Researcher: The target is the bacterial UPF0102 protein KDI11_04510: MSRPVKEAAYQRGVAAEQVAARYLQRQGYKILEQRYKTRVGEIDLIVRRGEMLVFVEVKAHKDPESALYAVTPRTRRRIEAAAGQYLADHEEVCGFSMRFDVIVVPPESLAESLKEKRNLLGADRERLLHHLDNAWLSGQ

The starting nanobody, numbered sequentially along its chain, is: QVQLVESGGGLVQAGGSLRLSCAASGFTYRPLQMAWYRQAPGKEREWVAAILTLTDTPKYADSVKGRFTISRDNAKNTVYLQMNSLKPEDTAVYYCYVPAVERYWGQGTQVTVSA

Here is the predicted structure of the unmutated complex.
Amino acid sequence: MSRPVKEAAYQRGVAAEQVAARYLQRQGYKILEQRYKTRVGEIDLIVRRGEMLVFVEVKAHKDPESALYAVTPRTRRRIEAAAGQYLADHEEVCGFSMRFDVIVVPPESLAESLKEKRNLLGADRERLLHHLDNAWLSGQ
Amino acid sequence: QVQLVESGGGLVQAGGSLRLSCAASGFTYRPLQMAWYRQAPGKEREWVAAILTLTDTPKYADSVKGRFTISRDNAKNTVYLQMNSLKPEDTAVYYCYVPAVERYWGQGTQVTVSA
């Protein structure tokens, strides 16, 4: 028995994270972690630029307002808990400023990952995404 | 407006103790960590201790482990640094620090440890 719908959704999530990671690298961020998992939560991407630490939630979604609603208070608390664990384990980033971002990757950016015949270059895919910096503050 | 106000510095003899306080106000959110840094004359500012606010987990620089204790009062949004067994090399201006989107620093409080 196969569940192709579940597998396709998982692959879209992985593809969206890869697009977001490349976008962030082009913006001068270093990727510290991908799919950082703890017992209390998980974070899609942890990146830094200088002494700025950014915890990133990636949403494969058509538009940014709907994507923000999908980052529920429960989801935010779990990301914040995982961020706390990361800080506990990584003294080298203690003292960095930090924020929580959302990156929204619309379906057009994922076409090649879904093996559609669209001639979109990597930079064009990144142009379609929405980077919502400082999308929420901890404890909200 | 965010304010960080330190208190508790002073002159103390080696082997003595001091307790520093930092009252944080004006935050509209919950910082993930609060920390103490220090700067001796002619030296760079160095990290001393931090407390992670979700779990109240303390972290310490090796030079102060076993002598200093960081703690927090959840209700007052105040962080403390209990400094025991003080040494002359602990002489510095001590700064409260809260890293968020902005980096917030207190004005500092002087700690002087005489031989």
């Amino acid at each position: 028995m196969s569940r192709p719908v579940k597998e396709a959704a998982y692959q879209r999530g992985v593809a969206a994270e890869q697009v977001a990671a490349r976008y962030l690298q082009r913006q001068g961020y270093k990727i510290l972690e991908q799919r950082y998992k703890t017992r209390v939560g998980e974070i899609d991407l942890i990146v830094r630029r200088g002494e700025m630490l950014v915890f990133v939630e990636v949403k494969a979604h058509k538009d940014p307002e709907s994507a923000l609603y999908a980052v529920t208070p429960r989801t935010r608390r779990r990301i914040e808990a995982a961020a706390g664990q990361y800080l506990a384990d990584h003294e080298e980033v203690c003292g960095f400023s930090m924020r929580f971002d959302v990156i929204v990757v619309p379906p057009e950016s994922l076409a090649e990952s879904l093996k559609e015949k669209r001639n979109l270059l990597g930079a064009d895919r990144e142009r379609l995404l929405h980077h919502l910096d400082n999308a929420w503050l901890s404890g909200q | 407006q965010v304010q960080l106000v330190e208190s508790g510095g002073g002159l103390v003899q080696a082997g003595g103790s001091l307790r520093l306080s930092c009252a944080a106000s004006g935050f509209t959110y919950r910082p993930l960590q609060m920390a103490w840094y220090r700067q001796a004359p002619g030296k760079e500012r160095e990290w001393v201790a931090a407390i992670l606010t979700l779990t109240d987990t303390p972290k310490y620089a090796d030079s102060v482990k076993g002598r200093f204790t960081i703690s927090r009062d959840n209700a007052k949004n105040t962080v403390y640094l209990q400094m025991n067994s003080l040494k002359p090399e602990d002489t510095a201006v001590y700064y409260c620090y809260v890293p968020a989107v902005e980096r917030y620093w207190g004005q500092g409080t002087q700690v002087t440890v005489s031989a």

Modeller: Every structure and binding effect here, however plausible, is computed rather than measured.

Researcher: Were the binder to carry L52F+P99V, how would it fare against the starting design?

Modeller: Likely worse, so neither swap stays. Leu52 in CDR2 rests against the target's helical Leu87 and Ala88, and Pro99 in CDR3 against its loop residue Gly95. The variant cannot be placed reliably, and this step cannot apportion the blame.

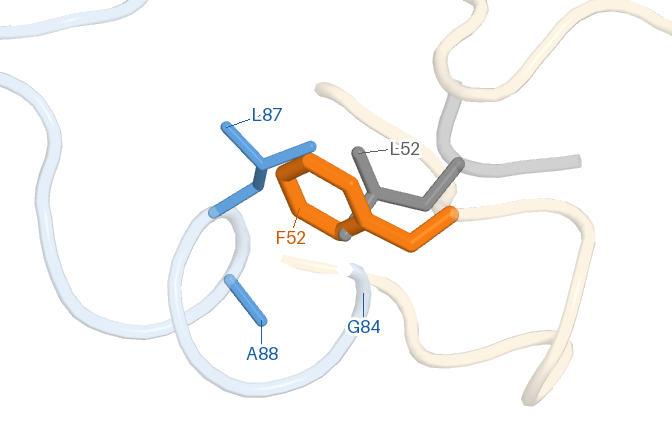
L52F beside target Leu87 and Ala88, with the old side chain gray, the new one orange and target residues blue. Only one of the repeated predictions is pictured each time, with dashes for its possible hydrogen bonds; the text follows the consensus of the predictions, so the two can differ.

Researcher: Does V101T favour or disfavour binding?

Modeller: Neither, by prediction, so valine stays. Both residues at this CDR3 position form a backbone-to-backbone hydrogen bond with target Met98, which may explain why the similarly shaped threonine is tolerated. Binder Gln33 loses its contact with Met98.

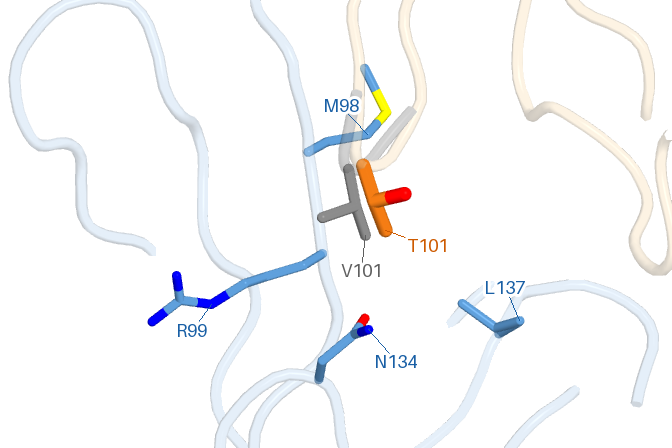
V101T near target Met98 and Arg99.

Researcher: Would P99V alone count as affinity-maturing?

Modeller: No, it erodes predicted affinity and is dropped. Proline touches target Gly95, while valine leaves the binding arrangement uncertain. Proline's ring restricts the backbone and may hold CDR3 in shape.

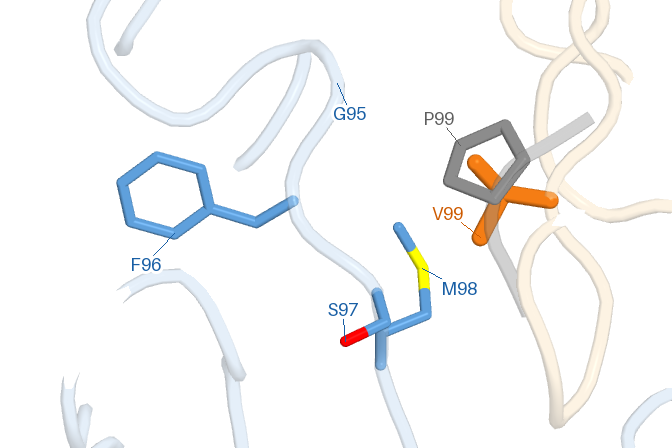
P99V laid onto the earlier pose, near target Gly95 and Met98.

Researcher: Is A100E favourable or unfavourable?

Modeller: Unfavourable in the model, so alanine stays. Ala100 in CDR3 also hydrogen-bonds with target Met98, backbone to backbone. Glutamate yields no dependable complex; its charge may be unwelcome beside that nonpolar residue.

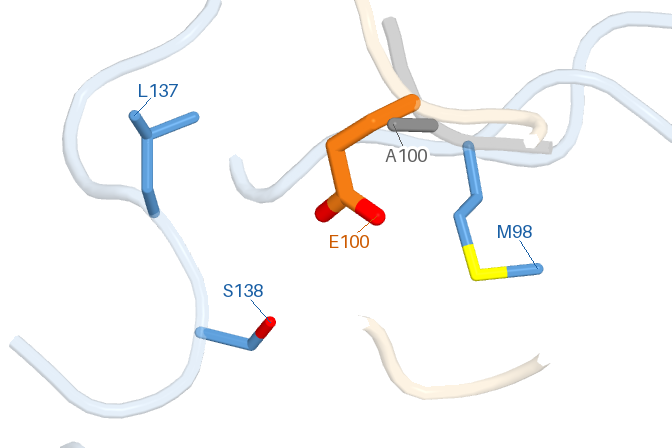
A100E near target Met98, Leu137 and Ser138.

Researcher: In what direction, if any, would L52E move binding?

Modeller: Downward, as predicted, and it is set aside. The variant's placement is unclear, but a carboxylate is presumably a poor substitute for leucine against the target's hydrophobic Leu87 and Ala88.

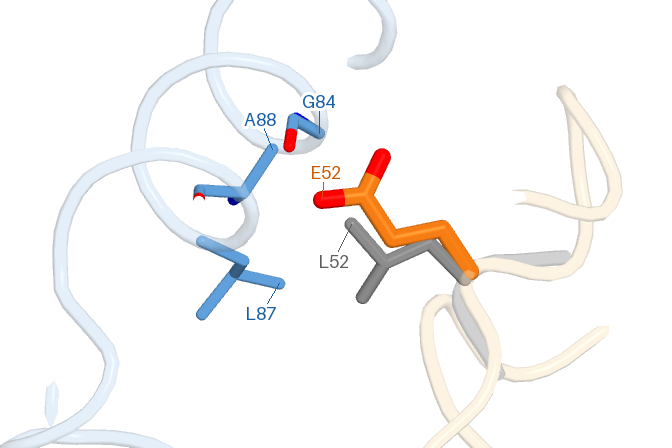
L52E laid onto the earlier pose, near target Leu87 and Ala88.

Researcher: Does K59R damage the interface?

Modeller: No, binding likely holds, though lysine stays. Lys59 in CDR2 lies against target Glu91, forms a salt bridge with it and hydrogen-bonds to the backbone of target Ala88. Arginine keeps only the bridge, and binder Pro99 loses contact with target Gly95. A positive charge may suffice here.

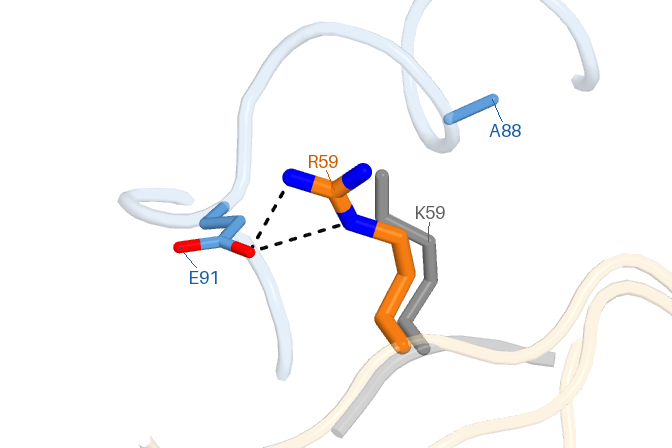
K59R beside target Ala88 and Glu91.

Researcher: How would a binder carrying A100L fare against the working design?

Modeller: Likely worse, so the swap is discarded. Alanine's backbone bond to target Met98 gives way to an unresolved interface. Hydrophobicity alone seems insufficient here, though the contacts don't say why.

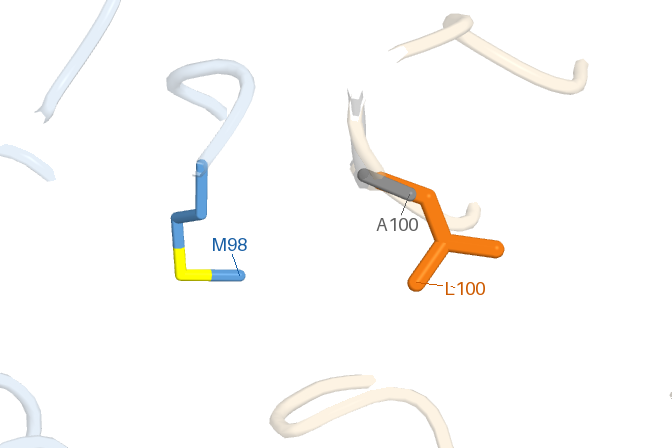
A100L beside target Met98.

Researcher: Does Y29E+P99R favour or disfavour binding?

Modeller: It is predicted to disfavour binding, and neither swap is kept. Tyr29 in CDR1 leans on target Leu137, and binder Pro99 on target Gly95. With charged residues in both places, no convincing arrangement emerges. Losing proline could be enough, so the effect of Y29E is unknown.

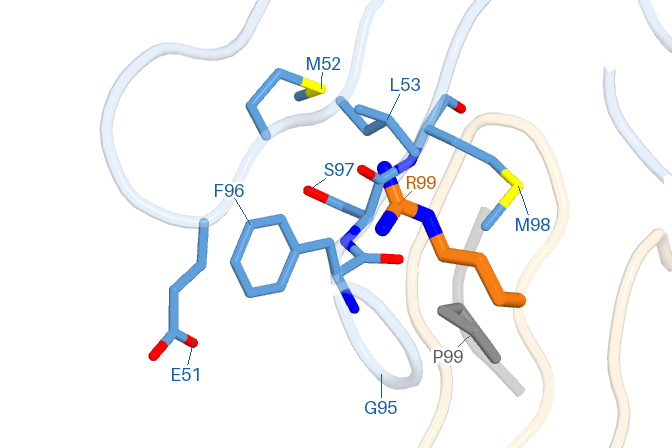
P99R laid onto the earlier pose, near target Glu51, Gly95 and Met98.

Researcher: Would A100F mature affinity?

Modeller: No, predicted affinity stays flat, and alanine remains. Phenylalanine keeps the backbone bond and adds packing against the target's Met98, Phe100, Leu137 and Ser138. Binder Val101 gains contact with target Arg99, while binder Leu54 shifts from target Glu80 to Ala81. Since leucine fares worse, size alone isn't the explanation; perhaps the flat ring's contacts just repay the cost of fitting it in.

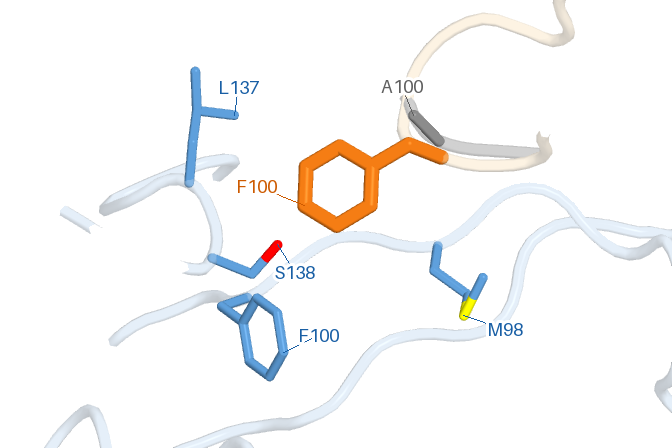
A100F among the target's Met98, Phe100, Leu137 and Ser138.

Researcher: Is R103Q favourable or unfavourable?

Modeller: Unfavourable, as computed, so arginine stays. Arg103 in CDR3 lies against target Glu51 and forms a salt bridge with it. Neutral glutamine cannot make that charge pair, which may be why the variant has no well-defined placement.

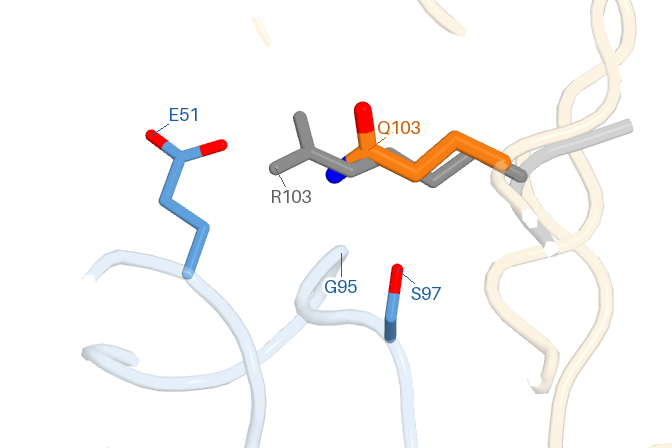
R103Q near target Glu51, Gly95 and Ser97.

Researcher: Which way, if any, would R103H move binding?

Modeller: Downward in the prediction, so it is also dropped. The complex is again uncertain. Histidine is shorter than arginine and mostly uncharged, suggesting that target Glu51 needs a long, positive partner.

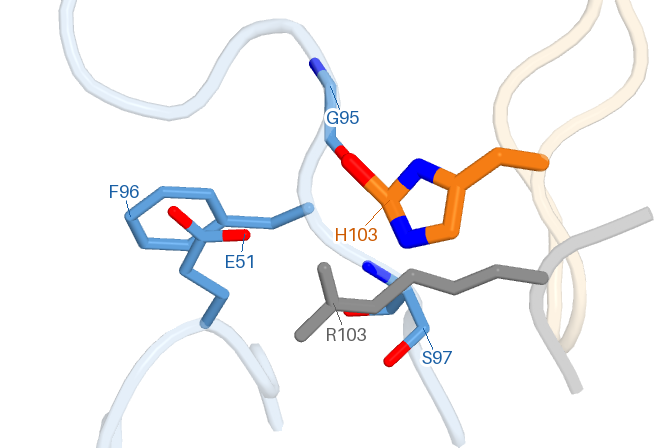
R103H near target Glu51, Phe96 and Ser97.

Researcher: Can you tell me whether V101Y damages the interface?

Modeller: Yes, binding likely suffers, and valine is retained. Valine and threonine both support the backbone bond to target Met98, whereas tyrosine gives no trustworthy structure. Its bulk may crowd the paired backbones.

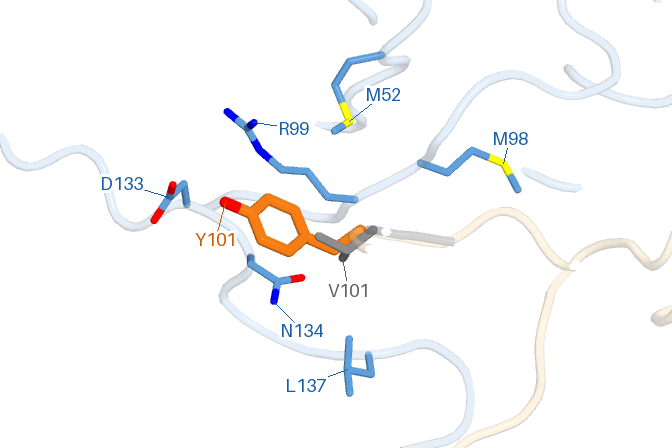
V101Y near target Met98, Arg99 and Asn134.

Researcher: Were the binder to carry L32M, how would it fare?

Modeller: Likely better, and the swap enters the working design. Leu32 in CDR1 touches the target's Leu87, Met98, Phe100 and Ser138; methionine exchanges Phe100 for the helical Ala83. Its flexible, unbranched chain may fit this largely nonpolar patch more comfortably. The gain comes despite binder Leu54 losing contact with target Glu80, and binder Lys59 losing its salt bridge.

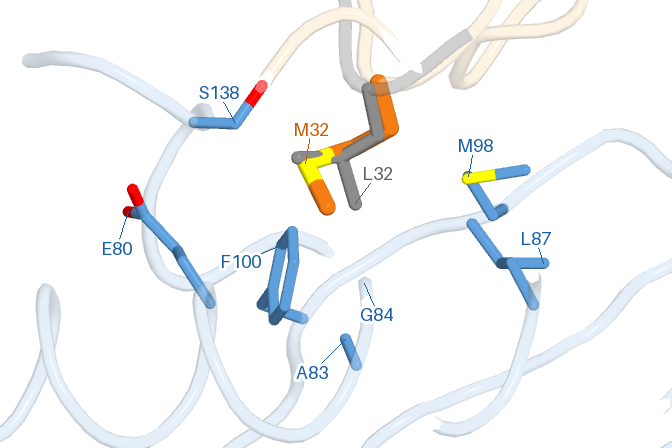
L32M among target Ala83, Leu87, Met98, Phe100 and Ser138.

Researcher: Does adding Y29F favour or disfavour binding?

Modeller: It favours predicted binding and is carried forward. In the working design, Tyr29 touches target Leu137 and Gln140; phenylalanine keeps only Leu137, suggesting the hydroxyl is dispensable. Elsewhere in the binder, Arg30 gains a salt bridge to target Glu80, Lys59 regains its bridge to target Glu91, Val101 meets target Arg99, and Met32 loses target Leu87. The benefit may therefore be partly indirect.

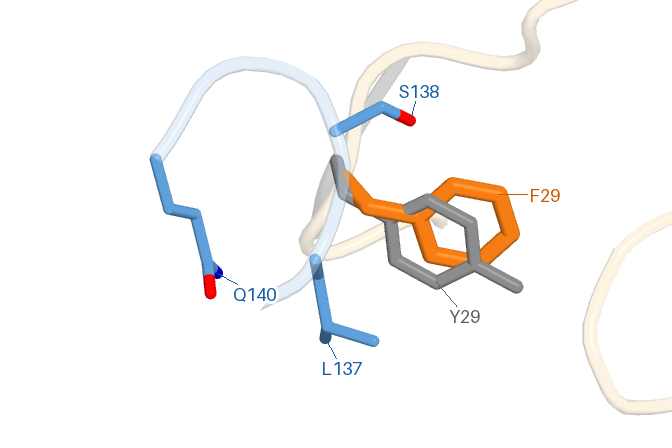
Y29F beside target Leu137, Ser138 and Gln140.

Researcher: Would P99F be an affinity-maturing swap?

Modeller: No, it erodes predicted affinity severely, so proline stays. Pro99 now nestles against target Gly95 and Met98, and the phenylalanine variant cannot be positioned with confidence. As with valine, lost backbone constraint is a plausible cause, perhaps compounded by bulk.

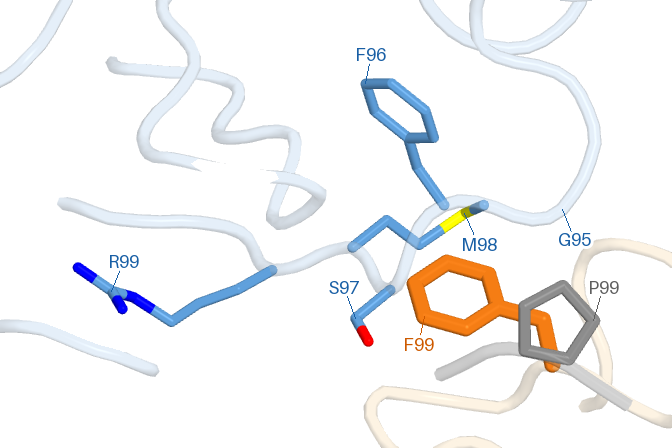
P99F laid onto the earlier pose, near target Gly95, Ser97 and Met98.

Researcher: Is Y97F favourable or unfavourable?

Modeller: The prediction is unfavourable, so tyrosine remains. Both rings at this CDR3 position rest against target Gly95, but only tyrosine hydrogen-bonds to its backbone. Unlike the hydroxyl at binder position 29, this one appears to earn its place.

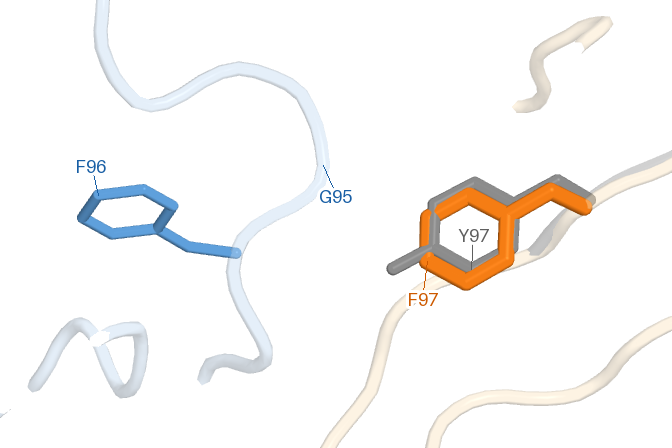
Y97F beside target Gly95 and Phe96.

Researcher: In what direction, if any, would Q33I+T55N move binding?

Modeller: Upward in the model, and both swaps join the working design. Gln33 in CDR1 only grazes the target's Leu87, Cys94, Gly95 and Met98, whereas nonpolar isoleucine settles against Leu87 and Cys94. Position 55 in CDR2 makes no lasting target contact before or after. Binder Met32 regains target Leu87, while binder Arg30 loses its salt bridge. The new hydrophobic packing could explain the gain, but neither swap appears alone, so neither can take the credit.

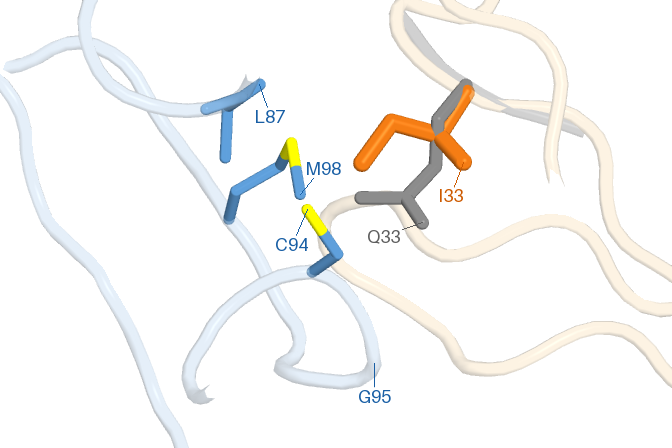
Q33I near target Leu87, Cys94, Gly95 and Met98.

Researcher: Which design comes out best overall?

Modeller: The one carrying Y29F+L32M+Q33I+T55N. It is predicted to bind far better than the start, with a confidently modelled interface. Its sequence is: QVQLVESGGGLVQAGGSLRLSCAASGFTFRPMIMAWYRQAPGKEREWVAAILTLNDTPKYADSVKGRFTISRDNAKNTVYLQMNSLKPEDTAVYYCYVPAVERYWGQGTQVTVSA

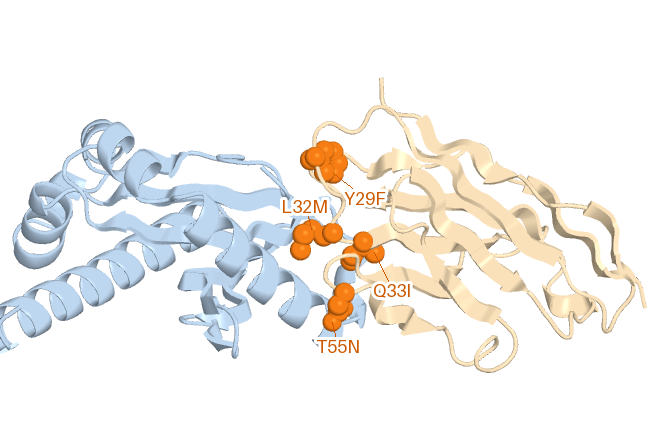
The whole final complex, with the target pale blue, the binder pale orange and side chains that differ from the start as orange spheres.

Researcher: What does this target want from a binder?

Modeller: The predictions favour a CDR3 whose backbone pairs with target Met98 through Ala100 and Val101, with proline at 99. Binder position 100 accepts alanine or phenylalanine, and 101 a compact valine or threonine.

Around that pairing they favour nonpolar binder side chains: Phe29 against target Leu137, and Met32, Ile33 and Leu52 around target Leu87. The binder's polar anchors are Tyr97's hydroxyl for the backbone of target Gly95, Arg103 for target Glu51, lysine or arginine at 59 for target Glu91, and Arg30's backbone for target Ser138.

They argue against replacing the binder's Pro99, removing Tyr97's hydroxyl or Arg103's charge, and placing glutamate at 52 or 100, leucine at 100 or tyrosine at 101. Extra contacts alone, as A100F shows, need not improve predicted binding.